# Fitting a minibinder to a bacterial methyltransferase

Our starting design is an 80-residue minibinder set against a bacterial type 11 methyltransferase, possibly just one domain of that protein. None of these binders has been made or assayed, so every structure and outcome here is computed.

Target sequence: MWGGGIDSTESNSAKPSDESKKDFNLYGIDINQNAIECVKKLGIEVETINNIFDFKPSKKFDLIIATHVIEHLPKEQVIPTLRYFRESALSKNGRIFIAVPNASSNTGAYWAYEDWTHNCLFTAGSLIYVLKMAGFKNVEIVDSEAIMGSRGIKKLIRKFFLKIYRSKIAFWNRMTNSAFHAPSPLVFSYEVKALASN

Starting binder: GKEFELDLSFDDDDEYQRKLKAKAEQILSLIENLIDDDDDDFFLVIIFNPSMLNFFAYFLSRLSSSSSSSLRKRFRSLLR

A model of the two together, with the target as the first chain:
């Protein structure tokens, strides 16, 4: 944890990326080499990187999708990594989409704790917080009811029961005198999904 | 070492695979609205970890087979 040097010598940037056309489909730091080979069979350009700060795209991205990535970072690396994406990889009008396990999910946060490789646990509030601290001005929690993709009568039925569930939450918040600490946006899914922009 | 065998089958003979497909379809629905089909200079990157390999493979296979010709054309031009 403790960094020793004040002067960074890793600024030896003798490797400018002239292969920038490969940046369309970059993968995160922990990509398994066999997984990469499988994805390459789909004809998608893939790059394995060991450190996210070594990723130096020659083009800015209009959409960055990082699903189930940041919860695997050391907690102290979350904000710097998001800041790096915002400053170095995201276009001026670009957006970042993040999905992480929901530590306050209706299922008791089982999935957030089940994976031994999870270093950080997120609620909607803490995900908003780290994104704001990384410098994103606009942060929105999306699909908090997990209803996207539902259609027709199934959507109506789900909306009806979600109303009942919402009423149950409001009831117990009142019964436990918790209204002063109104929770961050209600998220019914086992995932918290956020969309952020400058 | 052990042989590592990746199963890219998306059949419904495994409850885990069915749940993975449903999760991927949820996320795909959300991000399809974010992709600008009219902008030929729209750049997209996906970052994930190995524990989500089957999710990523399914997600990309669905995206590349999308009925939207603009999305498929954009992905196919990257292949060429």
């Amino acid at each position: 944890m403790w960094g020793g040097g004040i002067d960074s010598t890793e600024s030896n940037s003798a490797k400018p990326s002239d292969e920038s056309k490969k940046d369309f489909n970059l993968y995160g730091i922990d990509i398994n080499q066999n997984a990469i080979e499988c994805v390459k069979k789909l004809g998608i350009e893939v790059e394995t990187i060991n450190n996210i700060f070594d990723f130096k795209p020659s083009k800015k991205f209009d959409l960055i999708i990082a699903t189930h990535v940041i919860e695997h970072l050391p907690k102290e690396q979350v904000i710097p990594t998001l800041r790096y994406f915002r400053e170095s990889a995201l276009s001026k009008n670009g957006r970042i989409f993040i999905a992480v396990p929901n530590a306050s999910s209706n299922t008791g946060a089982y999935w957030a704790y089940e994976d031994w490789t999870h270093n950080c646990l997120f609620t909607a509030g803490s995900l908003i917080y780290v994104l704001k601290m990384a410098g994103f001005k606009n942060v929105e929690i999306v699909d908090s009811e997990a209803i996207m993709g539902s259609r027709g009568i199934k959507k109506l039925i789900r909306k009806f029961f979600l109303k009942i569930y919402r009423s149950k939450i409001a009831f117990w918040n009142r019964m436990t005198n918790s209204a002063f600490h109104a929770p961050s946006p209600l998220v019914f899914s086992y995932e918290v999904k956020a969309l952020a922009s400058n | 070492g052990k042989e590592f065998e990746l199963d890219l089958s998306f059949d419904d003979d495994d409850e885990y695979q069915r749940k993975l497909k449903a999760k991927a379809e949820q996320i795909l629905s959300l991000i399809e609205n974010l992709i600008d089909d009219d902008d030929d200079d729209f750049f997209l990157v996906i970052i994930f970890n190995p524990s989500m390999l089957n999710f990523f493979a399914y997600f990309l296979s669905r995206l590349s087979s999308s009925s939207s010709s603009s999305l498929r054309k954009r992905f196919r031009s990257l292949l060429r």

The binder lays a strand, residues 43 to 47, alongside the target's L63 to I65, pairing backbone to backbone. Its first helix rests I27, L30, I31 and L34 on a largely hydrophobic target surface that includes I65, F97 and L195, while binder K23 forms a salt bridge with target E191. From the second helix, binder L53 meets target A35.

Mutations are always in the binder. Each variant is built on, and compared with, the best design so far, which we call the reference.

## 1. L44V/V45Y

Does L44V/V45Y make this a weaker binder of the target? No, predicted binding is essentially unchanged.

Both positions lie in the binder's strand. The shorter V44 keeps target L63 but loses I65, while the larger Y45 adds target F55 to its existing neighbours, F61 and I64. The binder moves, but position 45 keeps its backbone pairing. Gain and loss may cancel, and neither mutation is kept.

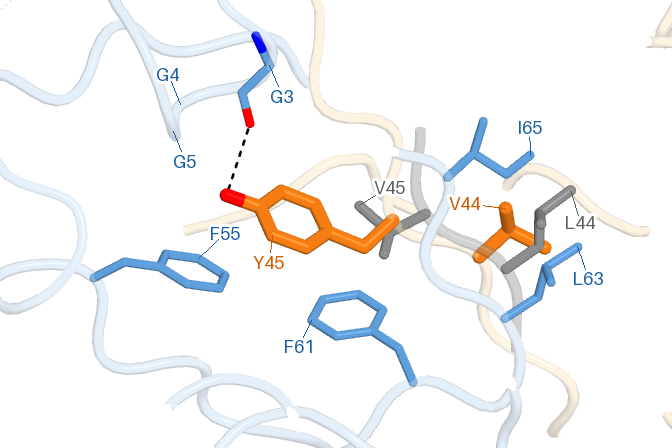
L44V/V45Y near target F55, F61, L63 and I65, with old side chains in gray, new ones in orange and target residues in blue. Dashes in these pictures mark polar contacts in a single prediction; the discussion ignores those that don't recur across predictions.

## 2. F4Q

Is F4Q affinity-enhancing, affinity-reducing or affinity-neutral? It is predicted to be affinity-neutral.

Position 4 is in a loop near the binder's N-terminus, and neither phenylalanine nor glutamine holds a steady contact with the target. That probably explains why the swap matters so little, even though the binder settles differently. The starting design remains the reference.

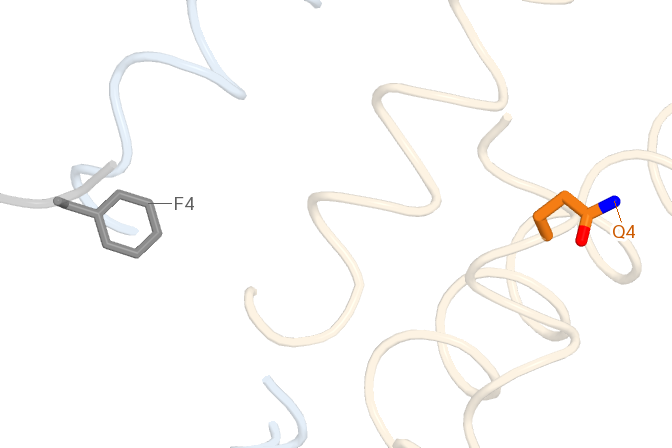
F4Q, with the old binder overlaid on the new pose and no target residue close enough to draw.

## 3. F43R

Does F43R give the binder better affinity than the reference has? Yes, the predicted affinity is better.

At the start of the strand, F43 lies against target K59 and F61. Arginine keeps those contacts and the backbone pairing with target D62 and L63, and adds a hydrogen bond to the backbone of K60. Its long stem can stand in for a hydrophobic ring while its tip donates hydrogen bonds. That seems to outweigh the nearby positive charge of target K59, and binder I27 slipping off target F97 as the pose adjusts. F43R is carried forward.

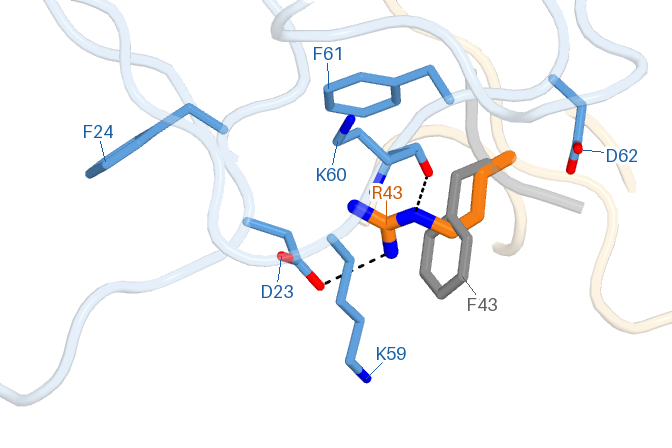
F43R beside target K59, K60, F61 and D62.

## 4. F42I/R80Y

If we introduce F42I/R80Y, should we expect the binder to improve? No, expect a decline.

Binder F42, in the loop leading into the strand, touches target D62 and L63. Isoleucine reaches only D62, and in the altered pose binder L44 loses target I65. Position 80, the C-terminus, has no steady contact either way. Thinner packing around the strand is a plausible cause, though the mutations are not tested apart. Both are dropped.

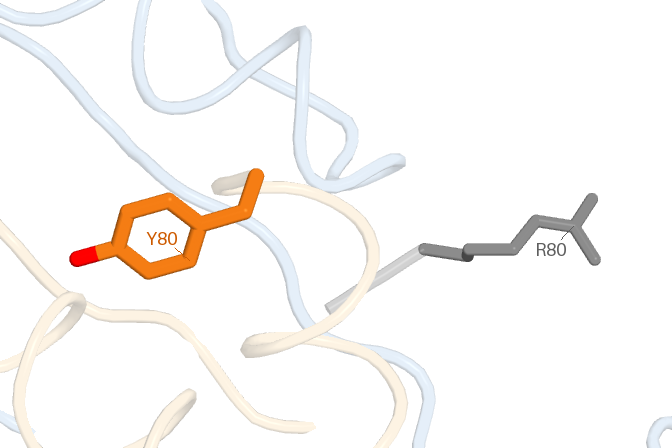
R80Y, with the old binder overlaid on the new pose and no target residue near enough to show.

## 5. L6I/F48L

What does L6I/F48L do to binding? In the model, it leaves binding about where it was.

Binder loop residue 6 gives up its contact with target W2. Just past the strand, F48 only grazes target I29, I36 and V69, and its replacement leans on target I6 instead. The binder repositions and its I27 regains target F97. These exchanges appear to balance, so the reference stands.

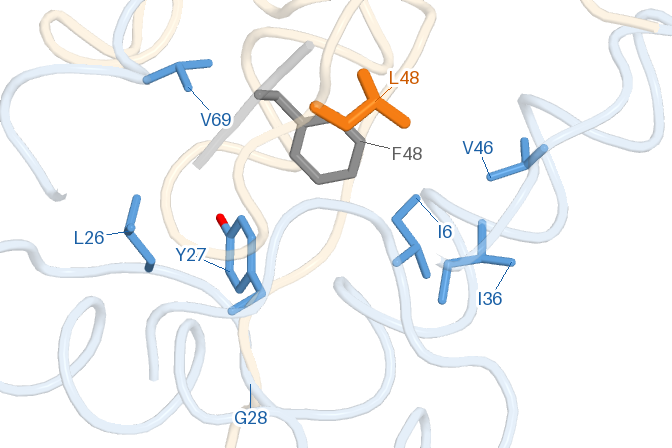
F48L among target I6, L26, Y27, I36 and V69.

## 6. I31V/L78Q

How does I31V/L78Q compare with the reference in affinity? It is predicted to outperform the reference.

In the first helix, position 31 trades target I65 for F97. In the third helix, L78 has no steady contact, but Q78 nestles against target F24 and L26 and hydrogen-bonds to the backbone of N25 and L26, something a leucine side chain cannot do.

The binder also resettles so that its L44 pairs with the backbone of target N25 and Y27. The strand now has a partner on each side, which may more than repay lost contacts such as binder L34's hydrogen bond to target R95. We cannot divide the credit between the mutations, and both are carried forward.

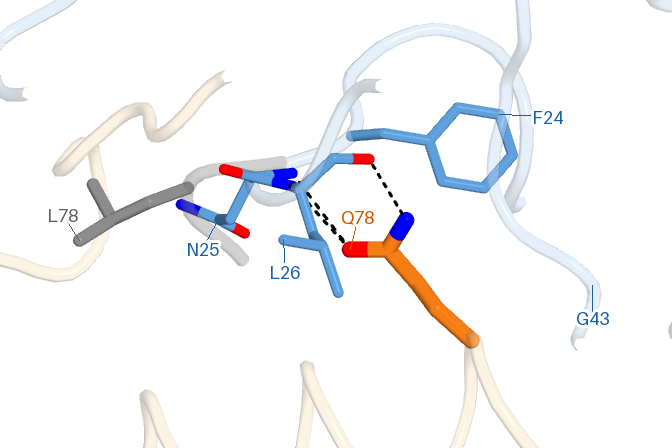
L78Q next to target F24, N25 and L26, with the old binder overlaid on the new pose.

## 7. L44F

Does L44F weaken the binder? Yes, binding is predicted to be weaker.

Binder L44 sits among target L26, L63 and I65. Phenylalanine picks up F24 but loses I65, along with the backbone bonds to N25 and Y27. As the binder moves, its K23 also loses the salt bridge to target E191. The ring may be too bulky to fit while the strand stays paired on both sides. Leucine stays.

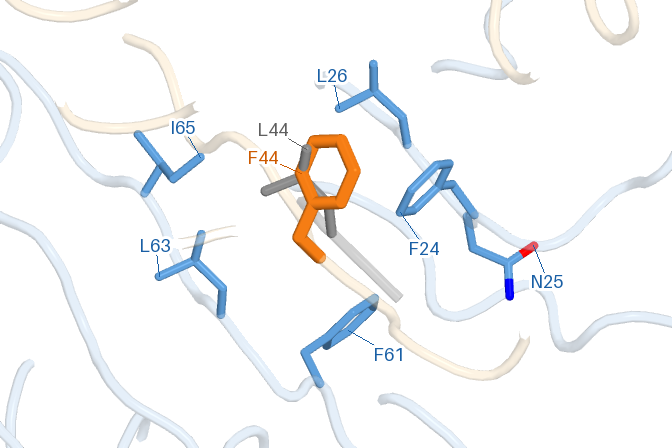
L44F among target F24, N25, L26, L63 and I65.

## 8. R43F/R80Q

Should we class R43F/R80Q as affinity-enhancing, affinity-reducing or affinity-neutral? The prediction is affinity-reducing.

Restoring phenylalanine at 43 adds contact with target D23 but removes arginine's hydrogen bonds to the backbone of K59 and K60. In the changed pose, binder L44 also unpairs from target N25 and Y27. R80 merely brushes target S13 to P16, and Q80 has no steady partner. The result agrees with variant 3 in favoring arginine at 43, although R80Q could contribute. Neither mutation is kept.

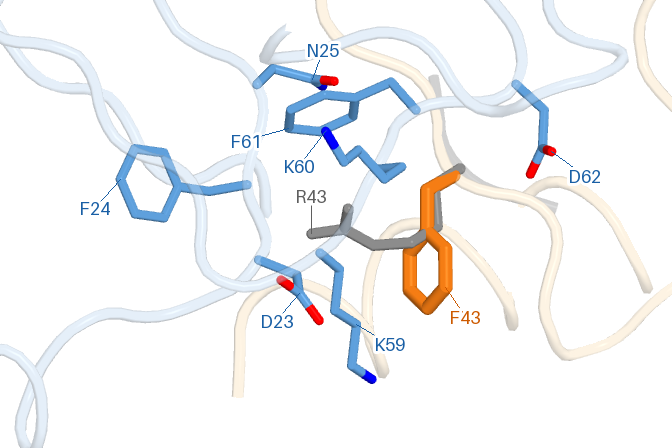
R43F near target D23, K59, K60, F61 and D62.

## 9. F42L/L44M

Does F42L/L44M improve on the reference's affinity? No, the predicted affinity is far poorer.

Position 42 loses target L63, as it did with isoleucine, and also its backbone hydrogen bond to N25. The flexible M44 holds on to target L63, I65 and the N25 pairing, but lets go of L26 and the Y27 pairing. The binder shifts, and both positions end up with less grip on target N25 to Y27, which may explain the size of the drop. The pair is discarded.

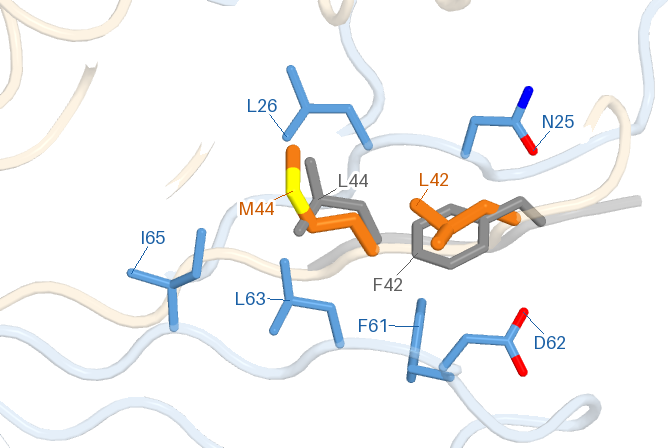
F42L/L44M among target N25, L26, D62, L63 and I65.

## 10. I27L

Should we expect I27L to improve the binder? Yes, an improvement is expected.

Both side chains touch target F97 from the first helix, so the local contact does not explain the gain. The differences lie elsewhere: binder V31 reaches target L63, binder I46 regains target I65, and binder L53 meets target V39. Leucine generally suits a helix better than β-branched isoleucine, and may let the surrounding residues seat more snugly. I27L joins the reference.

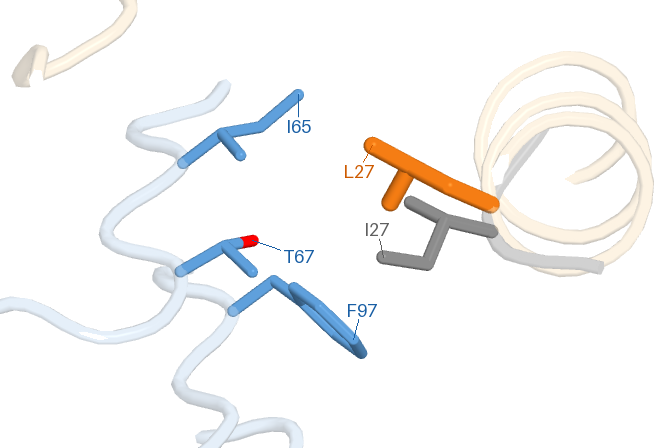
I27L with target I65, T67 and F97.

## 11. K23R/V45T

What effect does K23R/V45T have on binding? It is predicted to impair binding severely.

In the first helix, R23 preserves the salt bridge with target E191. In the strand, V45 touches target Y27, G28 and I29 on one side and F61 and I64 on the other. Threonine keeps F61, I64 and the backbone pairing but loses Y27 to I29, and the binder moves.

Threonine has valine's shape with a hydroxyl replacing a methyl, which may be costly in so enclosed a spot. The tyrosine tolerated in variant 1 also has a hydroxyl, but on a large hydrophobic ring and in an earlier pose. K23R cannot be cleared of a role, and both mutations are dropped.

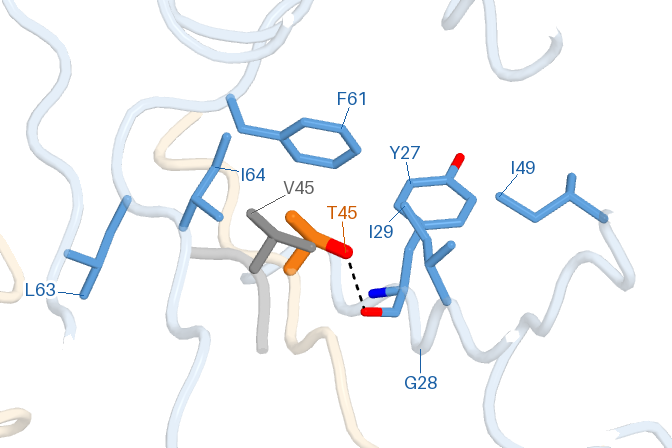
V45T between target Y27, G28, I29, F61 and I64.

## 12. K19R/D41N

Where does K19R/D41N stand against the reference? Its predicted affinity is higher.

Position 19, in the first helix, makes no steady target contact before or after. Binder D41, in the loop before the strand, sits close to another negative charge, target D23. Asparagine is similar in size but neutral, and only skims target N25 and D62. Relief of repulsion is a reasonable explanation, though D41N is not tested alone. Binder Q26 loses a hydrogen bond to target K193, yet the pair comes out ahead and is carried forward.

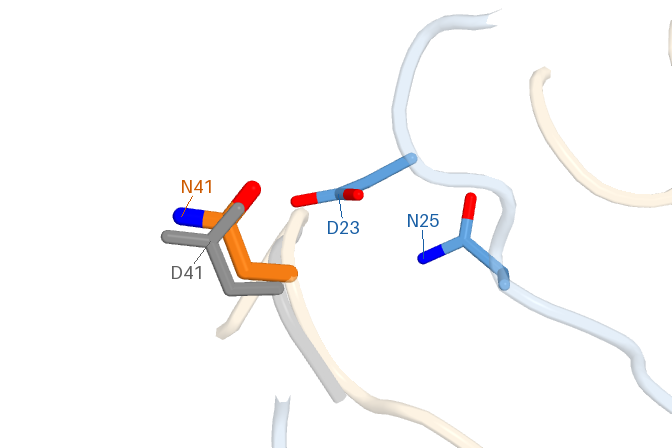
D41N near target D23 and N25.

## 13. L53Q

Does L53Q make for a weaker binder? Yes, a much weaker one by prediction.

From the second helix, L53 rests on target A35 and C38. Glutamine leaves both and touches I36 instead. There are a few gains elsewhere, but binder L30 loses target M148, and binder F42 and R43 lose hydrogen bonds to target N25 and Y27. A polar amide seems a poor match for this small nonpolar patch, so leucine stays.

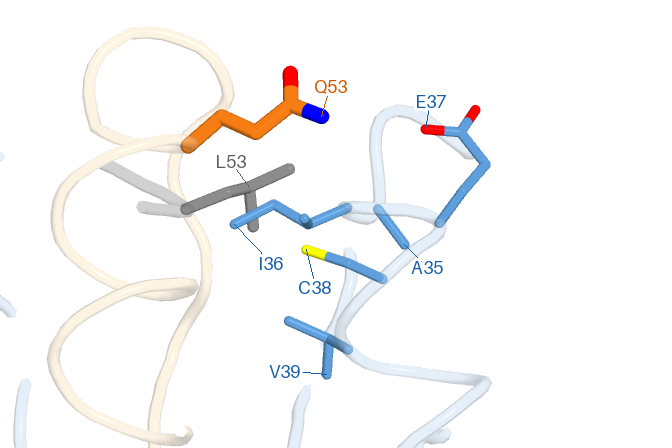
L53Q beside target A35, I36, C38 and V39.

## 14. I46V

Is I46V best described as affinity-enhancing, affinity-reducing or affinity-neutral? It is strongly affinity-reducing in the model.

Valine is just one carbon smaller and still touches target I65. However, this strand position loses its backbone pairing with target Y27 and I29. The binder shifts, and its D40, F42 and R43 lose hydrogen bonds to target N25 and Y27. Isoleucine's extra bulk may hold the strand where those bonds can form. The reference is unchanged.

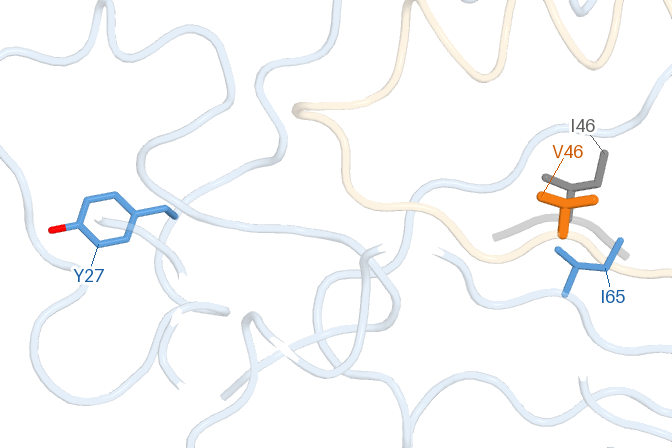
I46V with target Y27 and I65.

## 15. L30W/L79S

Does L30W/L79S give better affinity than the reference? No, predicted affinity falls a long way.

In the first helix, W30 keeps leucine's contacts with target F97, V142 and M148 and adds L195. In the third helix, position 79 leaves target L26 and, as serine, touches target I6. The pose changes, and the same hydrogen bonds from binder D40, F42 and R43 disappear again. Tryptophan may wedge the binder out of place, or serine may release L26; this variant cannot tell us which. Neither is kept.

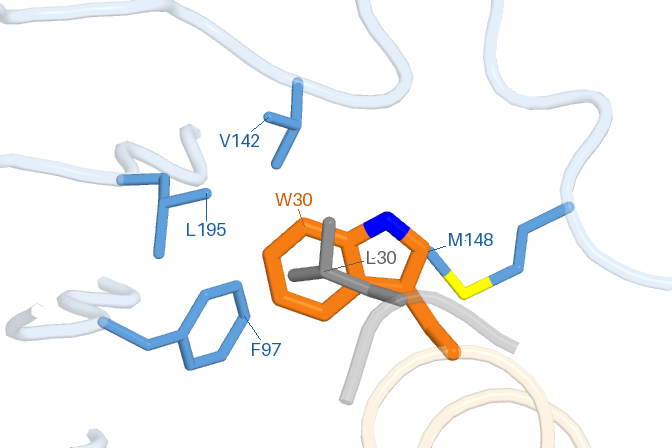
L30W against target F97, V142, M148 and L195.

## The resulting design

The best design overall is variant 12, which carries K19R/I27L/I31V/D41N/F43R/L78Q. It is predicted to bind far better than the starting design, with a confidently modelled interface.

Final binder: GKEFELDLSFDDDDEYQRRLKAKAEQLLSLVENLIDDDDDNFRLVIIFNPSMLNFFAYFLSRLSSSSSSSLRKRFRSQLR

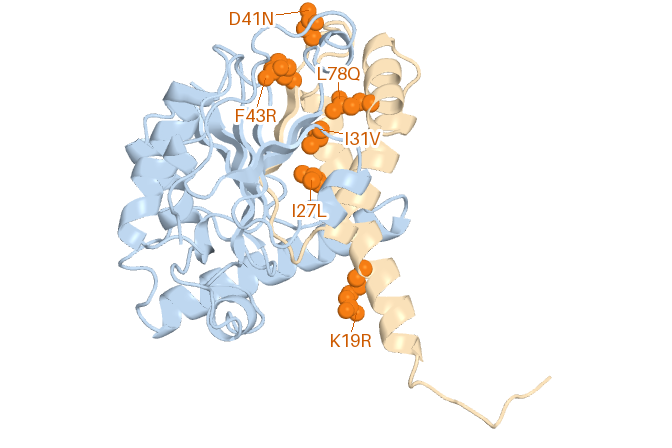
The final complex, with the target in pale blue, the binder in pale orange and side chains that differ from the start as orange spheres.

## What this target wants

The predictions favor a binder strand paired on both sides, with target D62 to I65 along one edge and N25 to I29 along the other. The strand does best with arginine at 43 to hydrogen-bond to the target's backbone, and closely fitting hydrophobic residues after it: L44, V45, I46 and I47. Binder F42 and F48 flank it with aromatic contacts.

Around that core, the models favor aliphatic side chains at binder positions 27, 30, 31 and 34, covering target L63, F97, M148 and L195, with leucine preferred to isoleucine at 27. Binder K23 supplies a positive charge for target E191, and position 53 prefers leucine to glutamine. Binder Q78 and L79 hold target F24 to L26, and a neutral residue at 41 appears to suit the nearby target D23, though the evidence at 41, 78 and 79 comes from paired mutations.

The predictions argue against a bulky ring at 44, a smaller residue at 46 and a polar one at 53, and less certainly against threonine at 45 or losing the ring at 42. Above all, they favor keeping the binder's hold on target N25 to I29, which loosens in every variant with a large predicted drop.